User: The target is a bacterial addiction module antidote protein of the HigA family: MALKMHASLAVHPGDWLKTEMVEAHGLKIGDLADHLGVTRQTVSRLLNQRQDLTADMAIRFEKLFGIDADTLMRMQIRHDLAVARGHADELSVKPLAA

The starting minibinder is: ETLRESARRAARIMEVEDPSEKLDIAMDFMDYLESNPDEVLRFIDEREGRLSPEERSTSYRFLVRFKGRSPMLELLSALGKVMLRLAAED

Where do they meet?

Model: Binder helix 2 lies across target W16, T71, R74, M75 and R78, pairing hydrophobic contacts with salt bridges to the arginines. Helices 3 and 4 meet the target's N-terminal loop, from L3 to L9. All structures, gains, losses and neutral effects here are computed rather than measured.

User: What does the binder mutation S70G do?

Model: It is predicted to be harmless. Neither serine nor glycine makes a steady target contact from this loop position. The starting design remains the parent, the best design so far, on which the next variant is built.

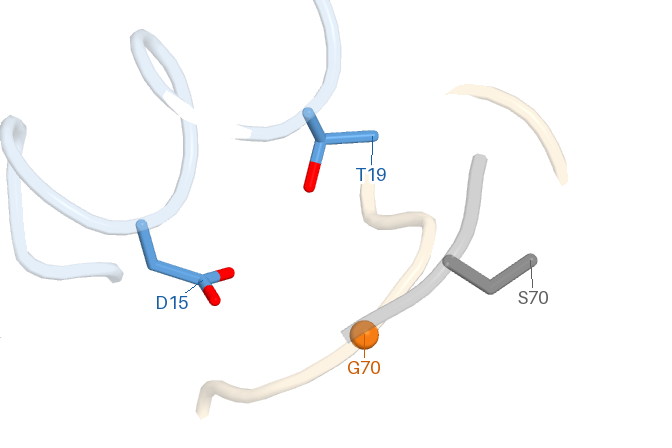
S70G near target D15 and T19, with the old side chain gray, the new one orange and target residues blue. Here and below, any dashes link polar atoms that lie close in one sampled model; the description keeps to bonds found in a majority of the models.

User: And F62V?

Model: This is predicted to strengthen binding greatly, and it becomes the parent. On helix 4, phenylalanine rests against target L9, which valine only grazes. Meanwhile binder S70 gains contact with target T19 and a hydrogen bond to target E20. Removing the bulky ring may let the binder settle more closely elsewhere.

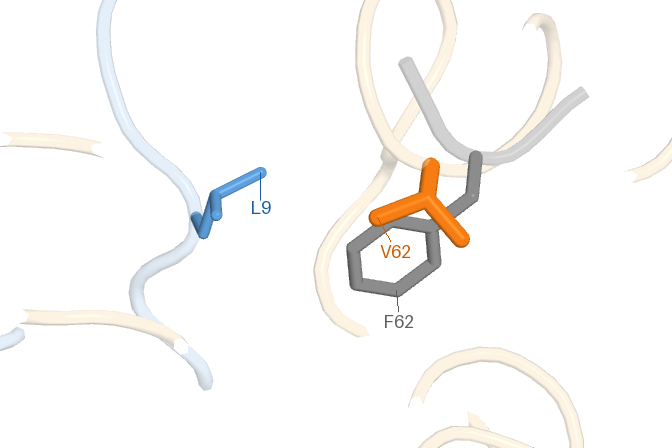
F62V beside target L9.

User: What about D24N+G68P+S70G?

Model: The combination is predicted to be neutral, so the parent stays. On helix 2, N24 keeps its contacts with target T71 and trades a salt bridge to target R74 for a hydrogen bond. In the loop, P68 leans on target V11, while G70 gives up serine's hold on target T19 and E20. Gains and losses may cancel.

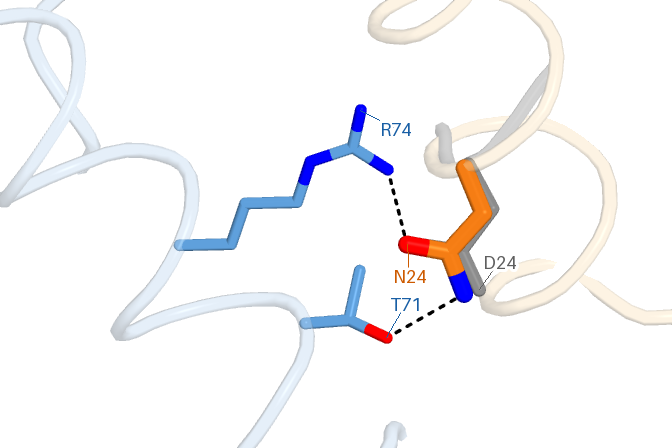
D24N with target T71 and R74.

User: How does S70Y fare?

Model: Predicted binding hardly moves, and serine stays. Tyrosine keeps the contact with target T19 but loses the hydrogen bond to target E20, suggesting that this bond matters little.

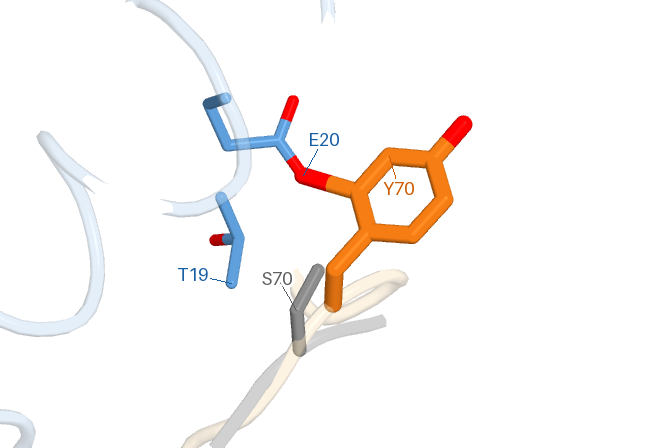
S70Y with target T19 and E20.

User: And R65N?

Model: It is predicted to be harmless, but is not kept. Neither side chain steadily engages the target from this loop, which probably explains why the charge is dispensable.

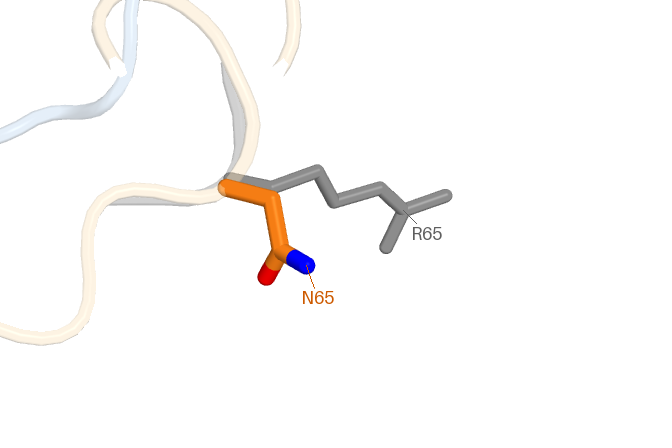
R65N, with no target residue close enough to draw.

User: What happens with L33V+R56M+V64I?

Model: This variant is predicted to be very harmful and is dropped. On helix 2, V33 retains target L9 and adds target M5. On helix 4, position 56 has no steady contact either way, and I64 only skims target L3, where valine sits snugly. Binder S70 loses its hydrogen bond to target E20, though other contacts form. Altered helix packing could be responsible, but the contacts offer no clear explanation, and no mutation can be blamed alone.

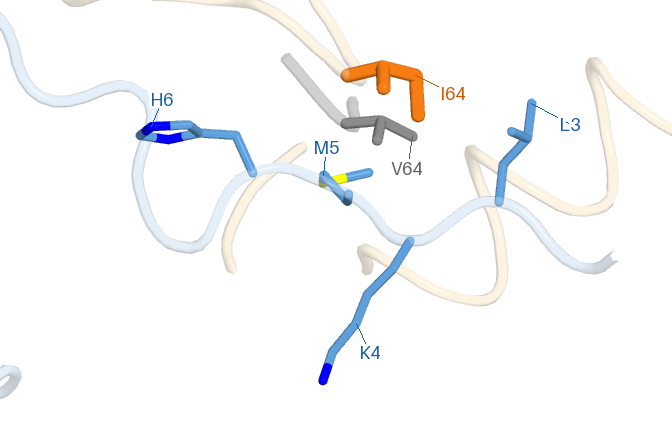
V64I beside target L3, K4, M5 and H6.

User: And D24N+S59V+S70G?

Model: Together they are predicted to be helpful, and all three carry forward. N24 again swaps the salt bridge with target R74 for a hydrogen bond, and G70 loosens contact with target T19 and E20. On helix 4, V59 now brushes target L3, while binder F66 gains contact with target H6. The neutral result with G68P in place of S59V hints that valine matters, but no variant isolates it.

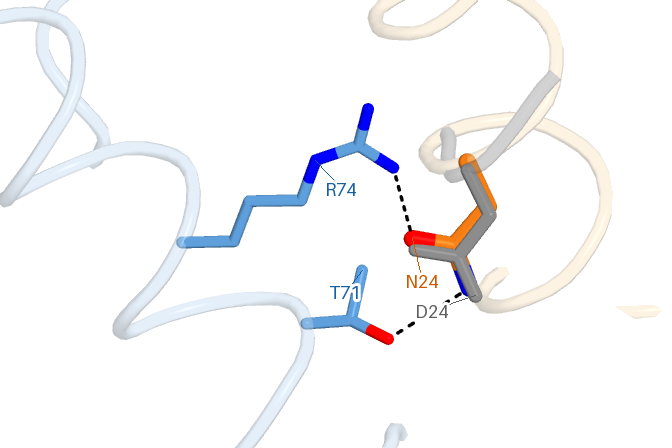
D24N beside target T71 and R74.

User: What does S20K do?

Model: It is predicted to weaken binding sharply, so serine stays. From helix 2, S20 hydrogen-bonds to the backbone of target D68. Lysine still touches that residue but loses the bond, and binder N24 loses its packing against target T71 and its bond to target R74. The long side chain probably fits poorly where the chains approach so closely.

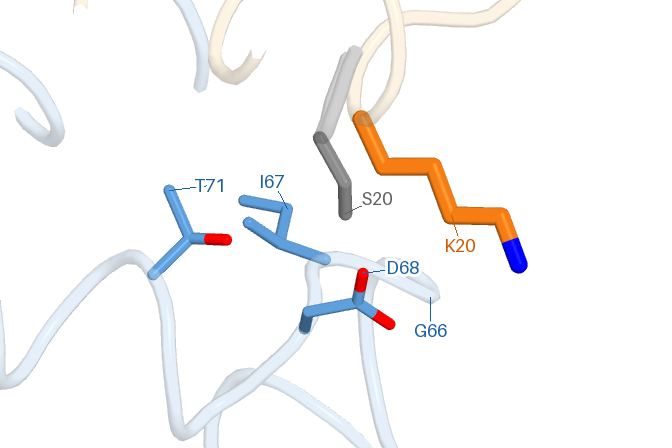
S20K among target G66, I67, D68 and T71.

User: How about E34N?

Model: The predicted effect is neutral, leaving the parent in place. On helix 2, asparagine keeps the hydrogen bond to the backbone of target L9 and adds contact with target S8. The salt bridge to target R78 goes, as do the contacts of binder P37 and V40 with target M5. This particular bridge seems expendable.

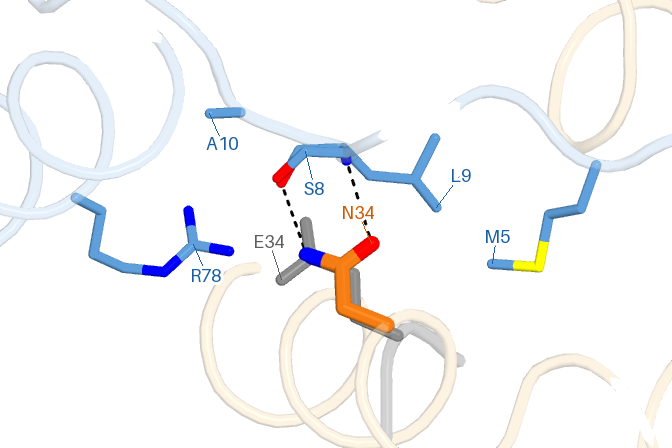
E34N with target S8, L9 and R78.

User: And V40F?

Model: It is predicted to be harmless, and is not adopted. Both side chains reach target M5 from helix 3. Contacts gained with target S8 and L9 may offset those lost between binder F66 and target H6.

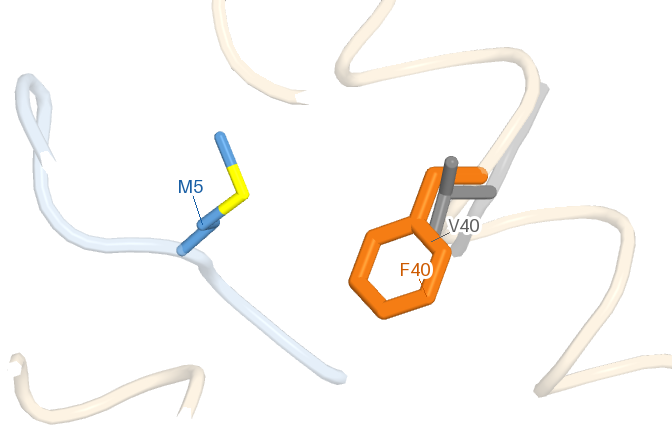
V40F beside target M5.

User: What about G68N?

Model: Predicted binding stays level, and glycine remains. Asparagine rests against target V11, which glycine only brushes, but that extra loop contact apparently adds little.

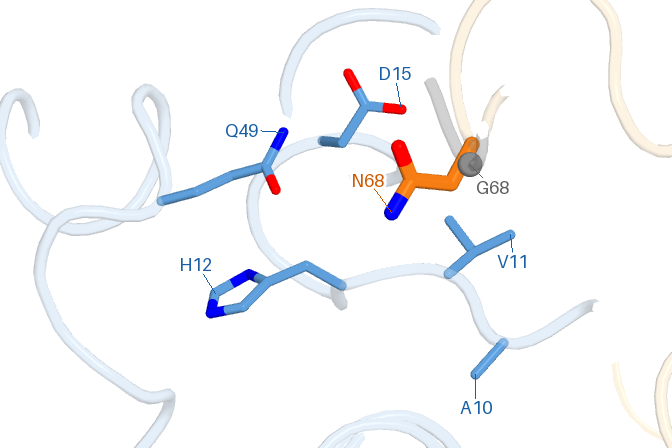
G68N near target A10, V11, H12 and D15.

User: And P19I?

Model: This mutation is predicted to strengthen binding and joins the parent. On helix 2, proline scarcely reaches target I67, whereas isoleucine nestles against both target I67 and W16. The larger branched side chain plausibly covers this hydrophobic patch more fully.

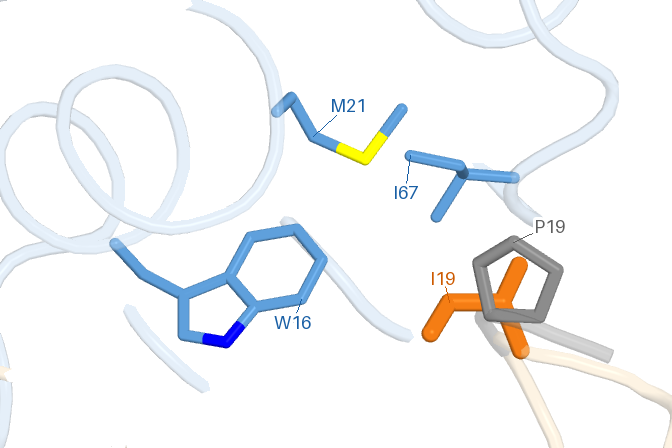
P19I with target W16, M21 and I67.

User: How does M27N+D28Y+M30E fare?

Model: It is predicted to be very harmful, and the parent stands. In the parent's helix 2, M27 lies against target T71, R74, M75 and R78, D28 pairs with target R74, and M30 touches target L9 and R78. The variant cannot be placed reliably on the target, so its contacts are unknown. Losing hydrophobic side chains along with a salt bridge is a likely cause, though their shares cannot be separated.

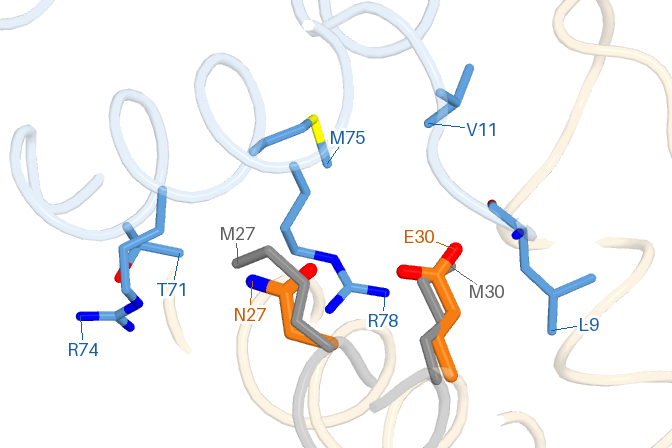
M27N and M30E near target L9, T71, R74, M75 and R78.

User: What does G68P do alone?

Model: No real change in binding is predicted, and it is set aside. Like glycine, proline only skims target V11 and D15 here. Binder V64 loses contact with target L3 at no evident cost.

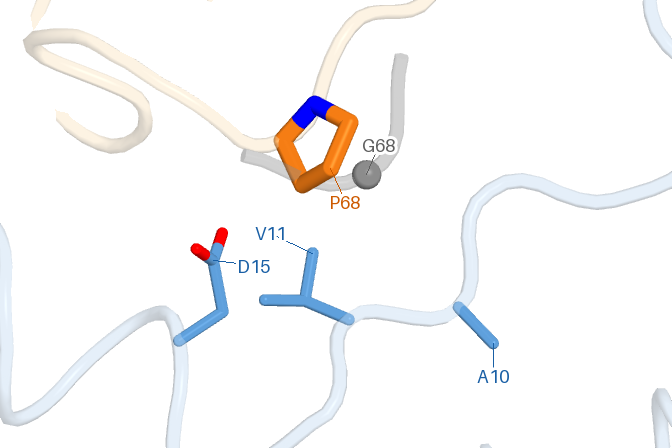
G68P near target A10, V11 and D15.

User: And R69Y?

Model: The swap is predicted to be harmless, and arginine stays. Tyrosine lies against target D15, which arginine hardly reaches from this loop, while binder V64 lets go of target L3. These shifts may be minor or may balance.

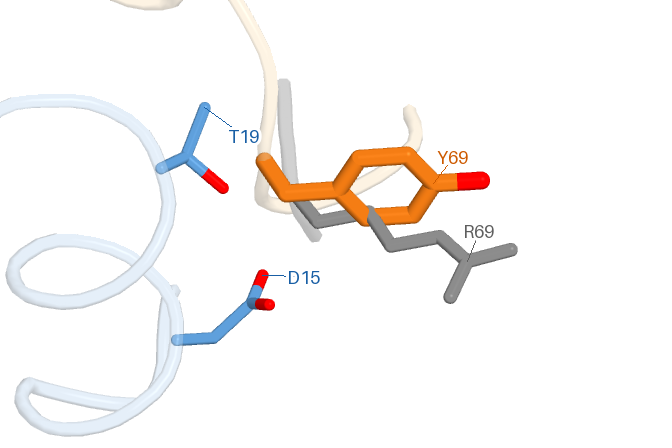
R69Y with target D15 and T19.

User: What about D45T?

Model: It is predicted to be neutral and is not kept. On helix 3, a faint contact with target M1 and A2 gives way to a faint one with target L3, so little seems at stake.

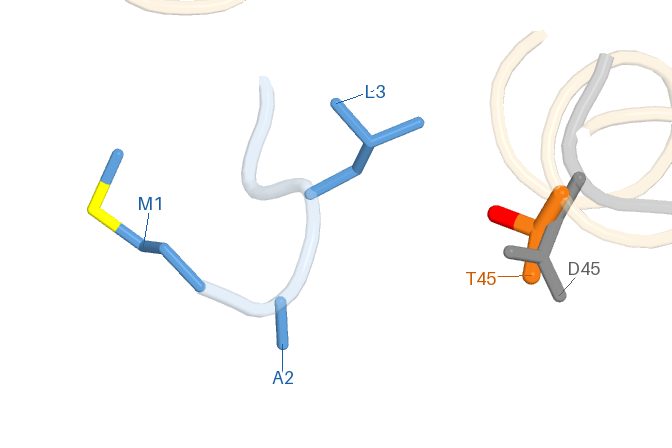
D45T near target M1, A2 and L3.

User: Which design is best overall?

Model: The one carrying P19I+D24N+S59V+F62V+S70G, predicted to bind far better than the start, with a confidently modelled interface: ETLRESARRAARIMEVEDISEKLNIAMDFMDYLESNPDEVLRFIDEREGRLSPEERSTVYRVLVRFKGRGPMLELLSALGKVMLRLAAED

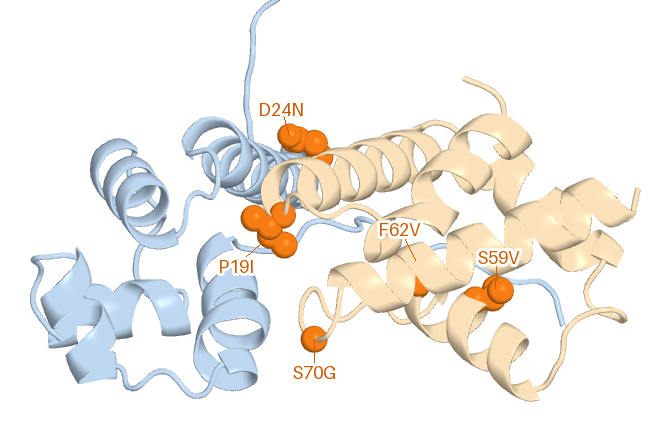
The whole final complex, with the target pale blue, the binder pale orange and side chains that differ from the start as orange spheres.

User: What does this target want from a binder?

Model: The predictions favor a hydrophobic stripe on binder helix 2: I19 against target W16 and I67, L23 and M27 around target T71 and M75, and M30 by target L9. Alongside it, they favor small, polar S20 bonding to the target backbone, with N24 and acidic D28 and D31 facing the target's arginines. Binder position 34 accepts glutamate or asparagine.

The target's N-terminal loop is held largely by hydrophobic binder residues, including L33, L41, V64 and F66, with valine favored over phenylalanine at 62. Single mutations tried in the binder's 65–70 loop make little difference. The predictions argue against lysine at 20, and against the combinations M27N+D28Y+M30E and L33V+R56M+V64I.